Side-chain preferences of a nanobody against a Roadblock/LAMTOR2 domain protein

The site on this Roadblock/LAMTOR2 domain-containing protein from Deinococcus radiodurans is largely helical and mixes aliphatic side chains with acidic and other polar ones. A binder must cover the nonpolar patches while supplying partners for the polar groups it takes out of water. All structures and outcomes here are computed predictions, untested by experiment.

Target sequence: MRHFPASLWSCESCGGFLLCLKRRPVLSASVAASVPFALQRSFPMTMLSKPERLKSILQNLRISLPELRGAMVATTDGLPIAQAFSDNTDANRVAAMAATALGLGKRINDTLGTGSLNEMSVSGVDGQVFIYSVGAKGVLAVVAPAGTNLGLLHMEARDAAQAVASVL

Starting nanobody sequence: QVQLVETGGGLVQPGGSLRLSCTASGFTGTINRMTWYRQAPGKQRELVAVIYVKDGKINYTDSVRGRFTISRDNTKNMVYLQMNSLKPEDTAVYYCNVNYEPSWGQGTQVTVSS

A model of the two together, with the target as the first chain:
């Protein structure tokens, strides 16, 4: 299907004429005259692929928690799907490690009778990694610096994980 | 198909007030988080205010704290932003969002100039 009106920038619901009628020093049919404001709408998200939608969610998570070093969505099989890191991060290795850690956390809780996994975490001197289950087959990994407000982090990450699950 | 429609923007003088409204439709499931963001020309989108539905907690970015008030109407899936004591640096397109939805509305332009 055609995806653009011809040179007139008409939108689906209007001709391309309205703004064409103004200053016409270039009446040699630049016909353009102007682009209707209707064509300046935000792009509908229905045009985005699944990985692009997941990346949008991760970027919004980082906007909400600007101290984050990064976030990633992977499968429970350890395959990266989307990422938003500030640095040069090896996505394949991180996804594989996150999936393994999530599985181990579930097994620990099962063995010790501590219930369904809330999250798996790894704490280092300079930061923490939090790993959440996302639906049946997804993993959300979030990397935060030391001193991050953990209550807020978990609240935001779980809301983001629900959004990720709806996309997967 | 989640659809977000922002309204209430406009041109206002410094010190003035505006009230933004957002309607969320097409959402399935429970709304847990409602937010306002803004994006000034040439800048990244930034968080302005968030309200968490479960416990009612509210947070604001520092530059608007005390001047802006976020609120919501549970029965209509609406969120509002009351903006008082507006400054030129508040000039931006304002967007709402729910539950980290990747969908965005067109936003509503707020322009503060003398």
């Amino acid at each position: 299907m055609r995806h653009f009106p011809a040179s007139l920038w008409s939108c689906e619901s209007c001709g391309g004429f309205l703004l064409c009628l103004k200053r016409r020093p270039v009446l040699s049919a630049s016909v353009a005259a102007s682009v209707p404001f209707a064509l300046q709408r935000s792009f509908p998200m229905t045009m985005l692929s699944k990985p692009e939608r997941l990346k949008s969610i991760l970027q919004n998570l980082r906007i909400s928690l600007p101290e984050l070093r990064g976030a990633m969505v992977a499968t429970t099989d350890g395959l990266p799907i989307a990422q938003a890191f500030s640095d040069n991060t090896d996505a394949n290795r991180v996804a594989a490690m996150a999936a393994t850690a999530l599985g181990l956390g579930k097994r620990i809780n099962d063995t010790l009778g501590t219930g369904s996994l809330n999250e798996m975490s790894v704490s280092g001197v300079d930061g923490q990694v939090f790993i959440y289950s996302v639906g049946a087959k997804g993993v959300l990994a979030v990397v935060a610096p030391a001193g991050t407000n953990l209550g807020l982090l978990h609240m935001e990450a779980r809301d983001a994980a629900q959004a990720v699950a709806s996309v997967l | 198909q989640v659809q977000l429609v922002e309204t209430g923007g406009g041109l206002v003088q410094p010190g003035g007030s505006l009230r933004l409204s957002c309607t969320a439709s097409g959402f399935t499931g429970t709304i847990n988080r409602m937010t306002w963001y803004r994006q000034a020309p040439g800048k990244q989108r930034e968080l302005v205010a968030v309200i968490y539905v479960k416990d009612g907690k509210i947070n604001y970015t520092d530059s608007v704290r005390g001047r802006f008030t976020i609120s919501r109407d549970n029965t209509k899936n609406m969120v509002y932003l009351q903006m008082n004591s507006l400054k030129p640096e508040d000039t931006a397109v304002y967007y709402c969002n729910v539950n980290y939805e990747p969908s965005w509305g067109q936003g509503t332009q707020v322009t503060v100039s003398s």

Residues are numbered sequentially along each chain, not by an antibody scheme. At the start, the nanobody contacts the target through N32 and R33 in CDR1, Y52 in CDR2, Y100 and P102 in CDR3, and framework residues Y37 and W104. All mutations are in the nanobody, and each mutant is compared with the parent sequence, the best design up to that point.

Y100A is predicted to impair binding severely. In the parent, Y100 lies against target I57, N60, L61, D159 and A160 and hydrogen-bonds to S64 and E156. Alanine offers neither the ring nor the hydroxyl, which probably explains why the mutant cannot be placed reliably.

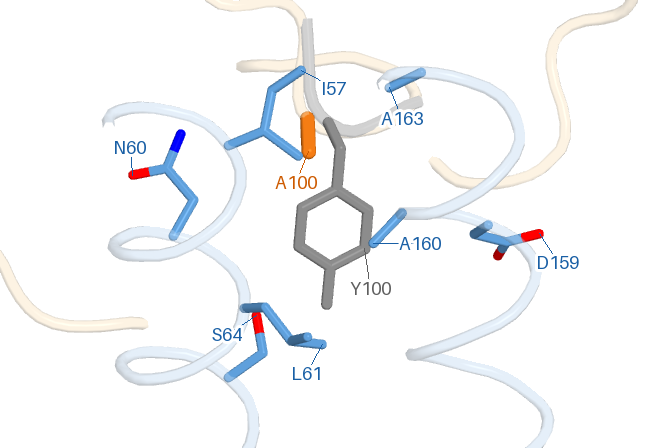
Y100A on the parent pose near target I57, L61 and S64, with the old side chain gray, the new one orange and target residues blue. Throughout, dashed lines are the polar contacts of just the one model drawn; the text goes by what most predictions agree on, which may be fewer bonds.

With R33I, predicted affinity decreases sharply. The arginine forms a salt bridge with target E156, hydrogen-bonds to S64 and rests against D159. No dependable binding mode emerges with isoleucine, plausibly because it leaves these polar groups without a partner.

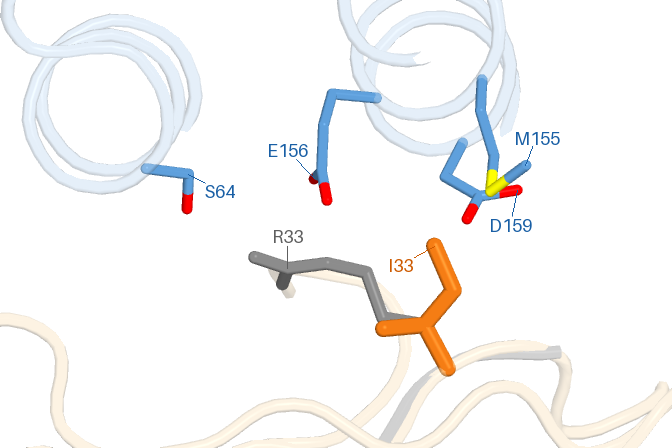
R33I on the parent pose beside target S64, E156 and D159.

N32P/R33I/S103G also lowers predicted affinity greatly, leaving the complex unresolved. Proline removes the amide that hydrogen-bonds to target Q162, and glycine replaces a serine that only grazes M45. Since R33I alone has a similar effect, little can be inferred about the other two mutations.

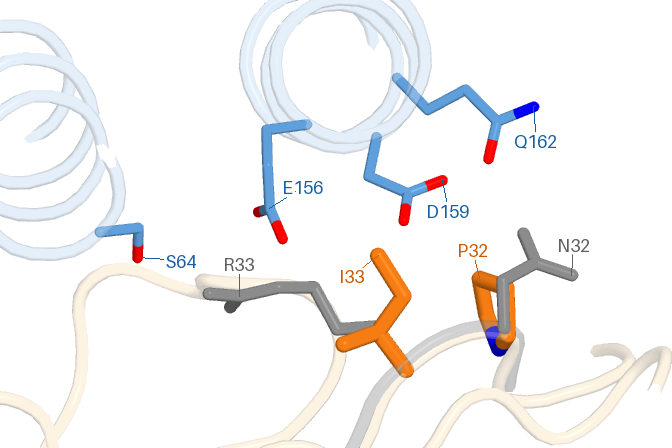
R33I and N32P on the parent pose near target E156, D159 and Q162.

Y52H/D55L/Y100M is predicted to impair binding. H52 keeps the contact with target M155 and the hydrogen bond to E156, but no longer packs against E156. L55 leans more fully on M155 than aspartate did, and R33 gains a salt bridge to D159. M100 retains L61, D159 and A160 but loses I57, N60 and the tyrosine's hydrogen bonds, a likely though not isolated cause.

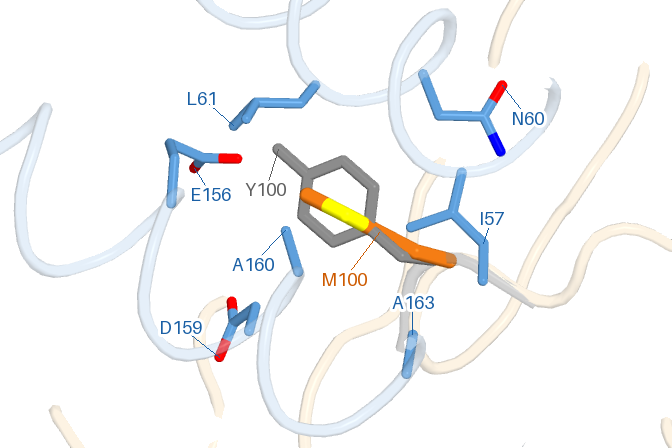
Y100M among target I57, L61, D159 and A160.

Predicted affinity decreases with Y100G. The nanobody adopts a different pose, in which glycine merely brushes target D159. Losing the tyrosine's contacts fits the decline, but does not explain why it is milder than with alanine.

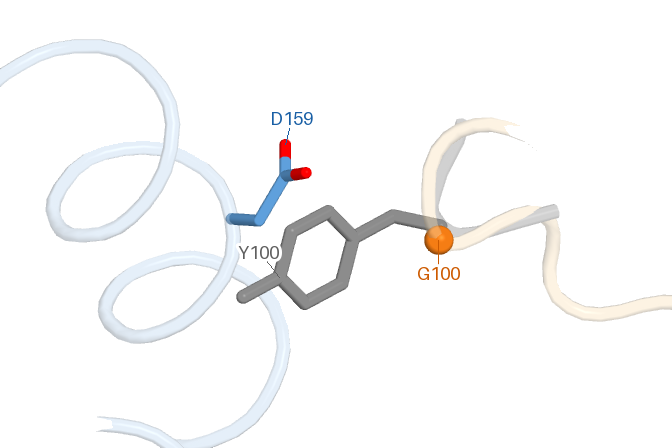
Y100G near target D159, with the parent overlaid on the new pose.

M34G/N99G/P102A is predicted to weaken binding greatly, and its placement is uncertain. In the parent, P102 sits against target R53 and I57, N99 lightly touches D159 and A163, and M34 makes no lasting contact. Adding glycines and removing a proline may loosen the loops, although the effects cannot be separated.

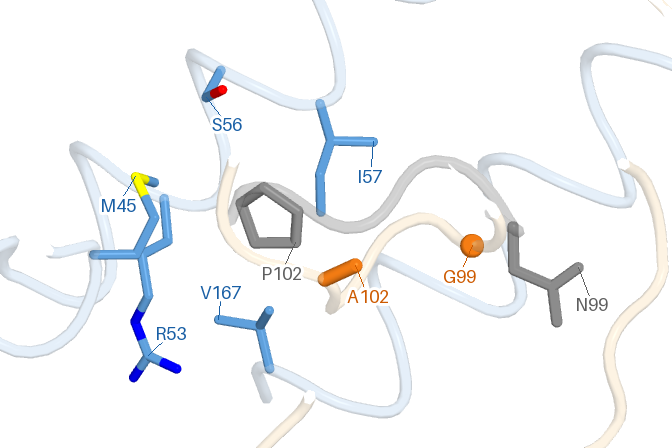
P102A and N99G on the parent pose near target R53, I57 and V167.

For N32Y/N99W/S103W, the prediction is a large loss of affinity, with no trustworthy pose. Bulky rings replace the hydrogen-bond partner of target Q162 and two small residues at the edge of the interface. Crowding is possible, but no single mutation can be blamed.

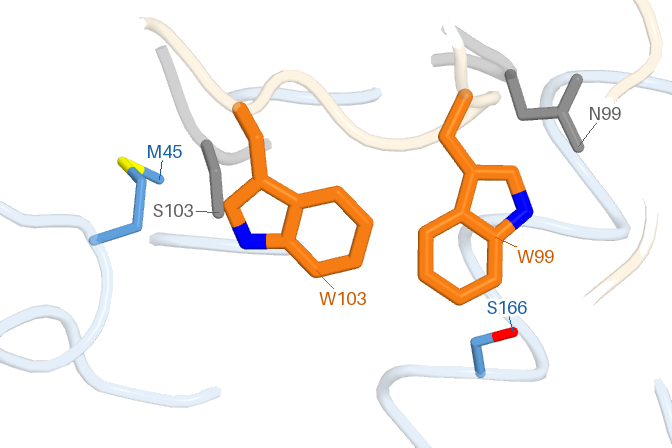
N99W and S103W on the parent pose near target M45 and S166.

P102W is predicted to improve binding. Tryptophan keeps proline's contacts with target R53 and I57 and extends to M45 and L48, while its backbone hydrogen-bonds to S56 in a shifted pose. The broad indole probably covers nonpolar surface that proline cannot reach. This mutant becomes the parent sequence.

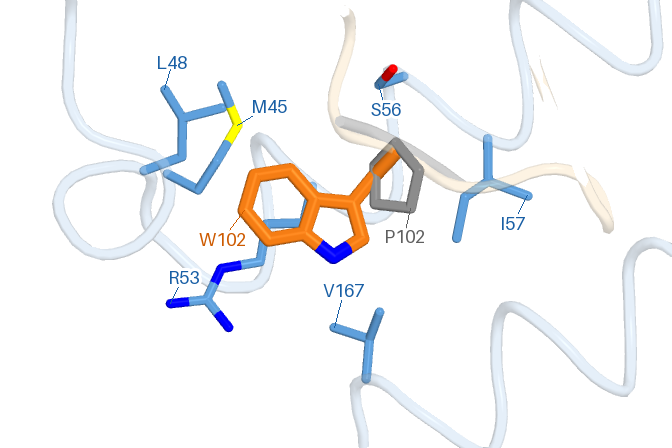
P102W among target M45, L48, R53 and I57, with the parent overlaid on the new pose.

G56N leaves predicted affinity essentially unchanged. The pose moves, but neither residue at this CDR2 position engages the target consistently. The parent is retained.

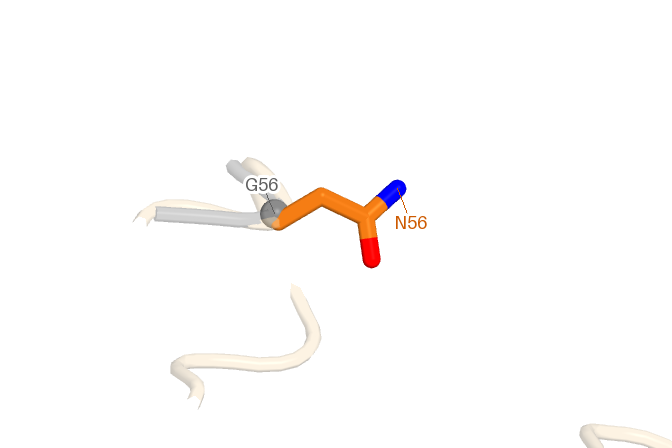
G56N, with no target residue close enough to be drawn.

Y100L is predicted to impair binding severely. Leucine is hydrophobic but cannot reproduce tyrosine's hydrogen bonds to target S64 and E156, and no reliable complex results. Nonpolar bulk alone appears insufficient here.

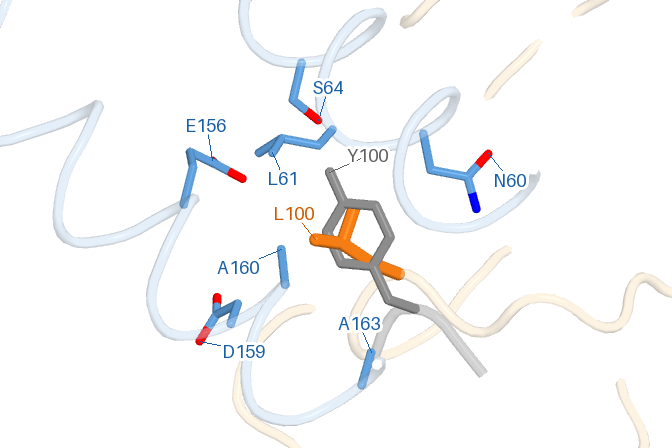
Y100L near target L61, S64, E156 and A160.

With T30S/D55S/W102A, predicted affinity decreases. Positions 30 and 55 make no persistent target contact before or after. In a different pose, A102 keeps target R53, I57 and the backbone hydrogen bond to S56, but gives up M45 and L48. This loss is the likeliest cause, mirroring P102W, although it is not tested alone.

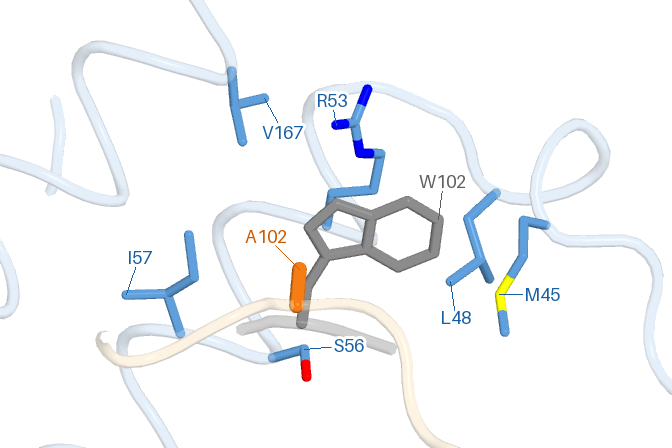
W102A near target M45, L48, R53 and I57.

N99H causes a steep fall in predicted affinity, and the nanobody finds no well-defined position. The asparagine only skims target A163, so its contacts do not explain the result. It may instead support the shape of CDR3.

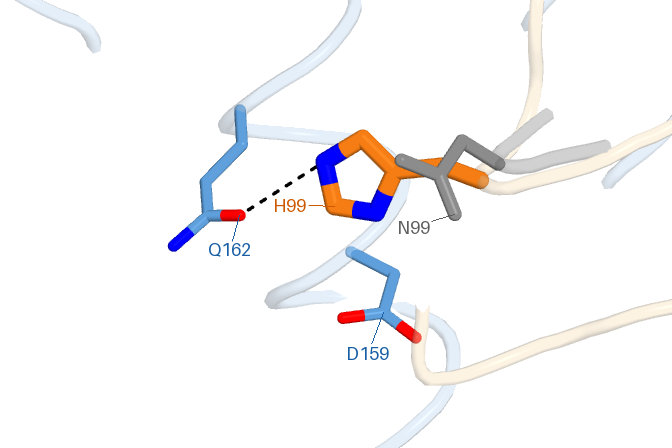
N99H beside target D159 and Q162.

G56N/N59L/S103R is predicted to improve binding. N59 had packed against target W9 and hydrogen-bonded to the S10 backbone, whereas L59 lightly touches L152. R103 keeps serine's contact with M45, and N56 still has no steady partner. As the pose shifts, Y100 regains target I57 and W102 loses its backbone hydrogen bond to S56. These exchanges do not clearly account for the gain, and G56N alone was neutral. All three mutations enter the parent sequence.

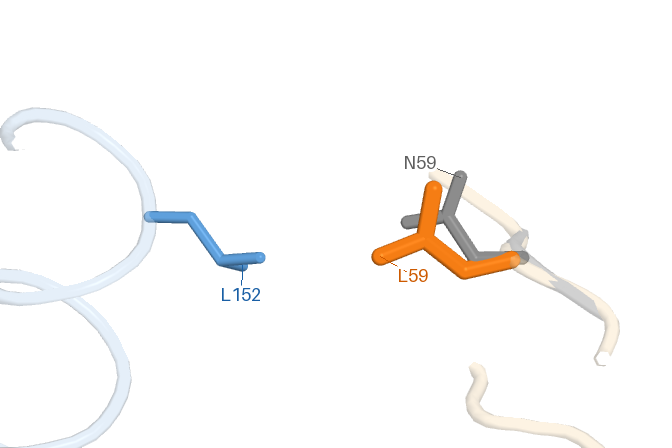
N59L near target L152, with the parent overlaid on the new pose.

Predicted affinity decreases sharply with R33K/L59F/Y100M. K33 forms salt bridges with target E156 and D159 but lacks arginine's hydrogen bond to S64. F59 settles against G151 and L152, and nanobody D55 reaches M155. M100 keeps D159 and A160 and makes a backbone hydrogen bond to N60, but loses the tyrosine's other interactions. The shifted pose also breaks the packing of Y52, W102 and W104 on target E156, R53 and N60, respectively. Y100M is a plausible contributor, given the single mutants at that position.

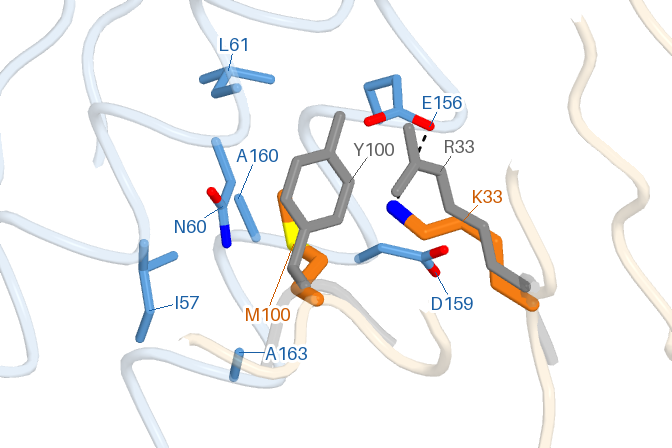
Y100M and R33K near target N60, E156, D159 and A160.

D55E is predicted to improve binding. Aspartate makes no stable contact, whereas glutamate lies against target M155, and a shift in pose brings Y52 onto L152. No new salt bridge appears, so the benefit probably comes from the reach of the extra methylene. This mutant becomes the parent sequence.

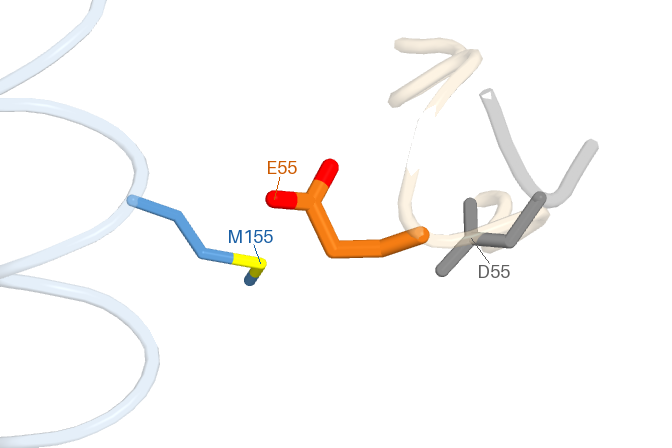
D55E beside target M155.

Y52L reduces predicted affinity. Tyrosine spans target L152, M155 and E156 and hydrogen-bonds to E156, while leucine, in a shifted pose, keeps only M155. This mixed patch seems to suit a ring bearing a polar group.

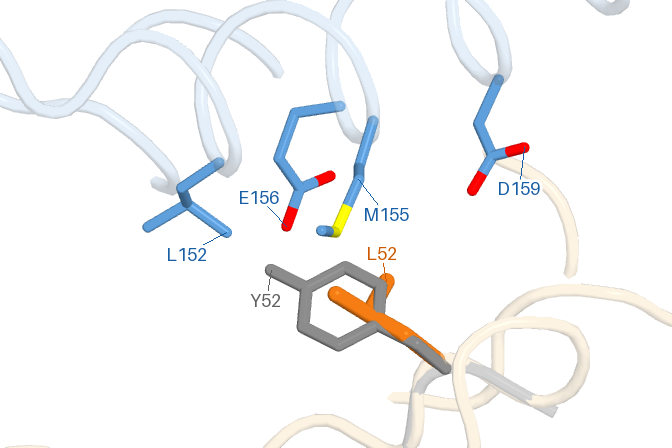
Y52L near target L152, M155 and E156, with the parent overlaid on the new pose.

Y100V is predicted to impair binding greatly. Valine still meets target I57, N60 and D159, but loses L61, A160, E156 and the hydrogen bond to S64. The pose shifts and nanobody E55 gains a salt bridge to target R158, which apparently cannot make up for the tyrosine.

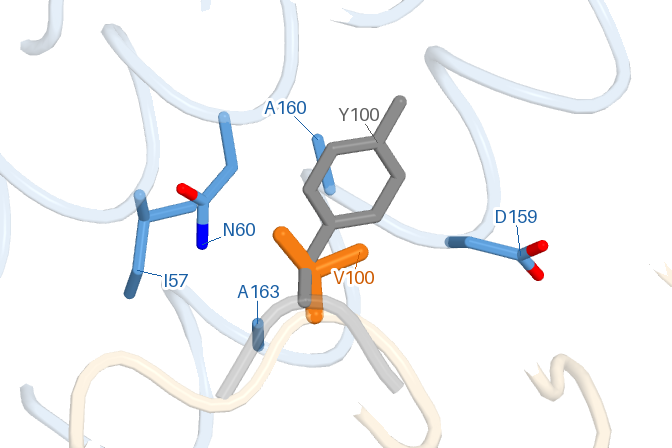
Y100V near target I57, N60 and D159, with the parent overlaid on the new pose.

The best design overall carries D55E/G56N/N59L/P102W/S103R. It has a confidently modelled interface and a much higher predicted affinity than the starting nanobody.

Final sequence: QVQLVETGGGLVQPGGSLRLSCTASGFTGTINRMTWYRQAPGKQRELVAVIYVKENKILYTDSVRGRFTISRDNTKNMVYLQMNSLKPEDTAVYYCNVNYEWRWGQGTQVTVSS

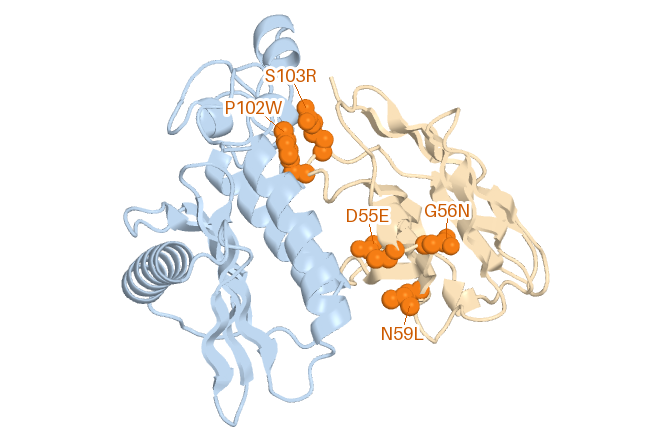
The final complex, with the target pale blue, the nanobody pale orange and side chains that differ from the start as orange spheres.

The predictions favor a binder that pairs aromatic packing with polar partners for target S64 and E156. Position 100 calls for tyrosine, which covers I57, L61 and A160 while hydrogen-bonding to both polar residues. Arginine at 33 engages the same pair and lies along the acidic D159, and tyrosine at 52 links E156 to L152 and M155.

Around this core, the predictions favor tryptophan at 102 to reach target M45 and L48, and glutamate rather than aspartate at 55 to reach M155. Nanobody L59 and R103 contact target L152 and M45 but are supported only in combination, and framework Y37 and W104 remain against I63 and N60. The changes to avoid are small or aliphatic residues at 100, isoleucine at 33, leucine at 52 and probably a small residue at 102. N99 is best kept, since every mutant that replaces it is predicted to bind far more weakly despite its slight contact with the target.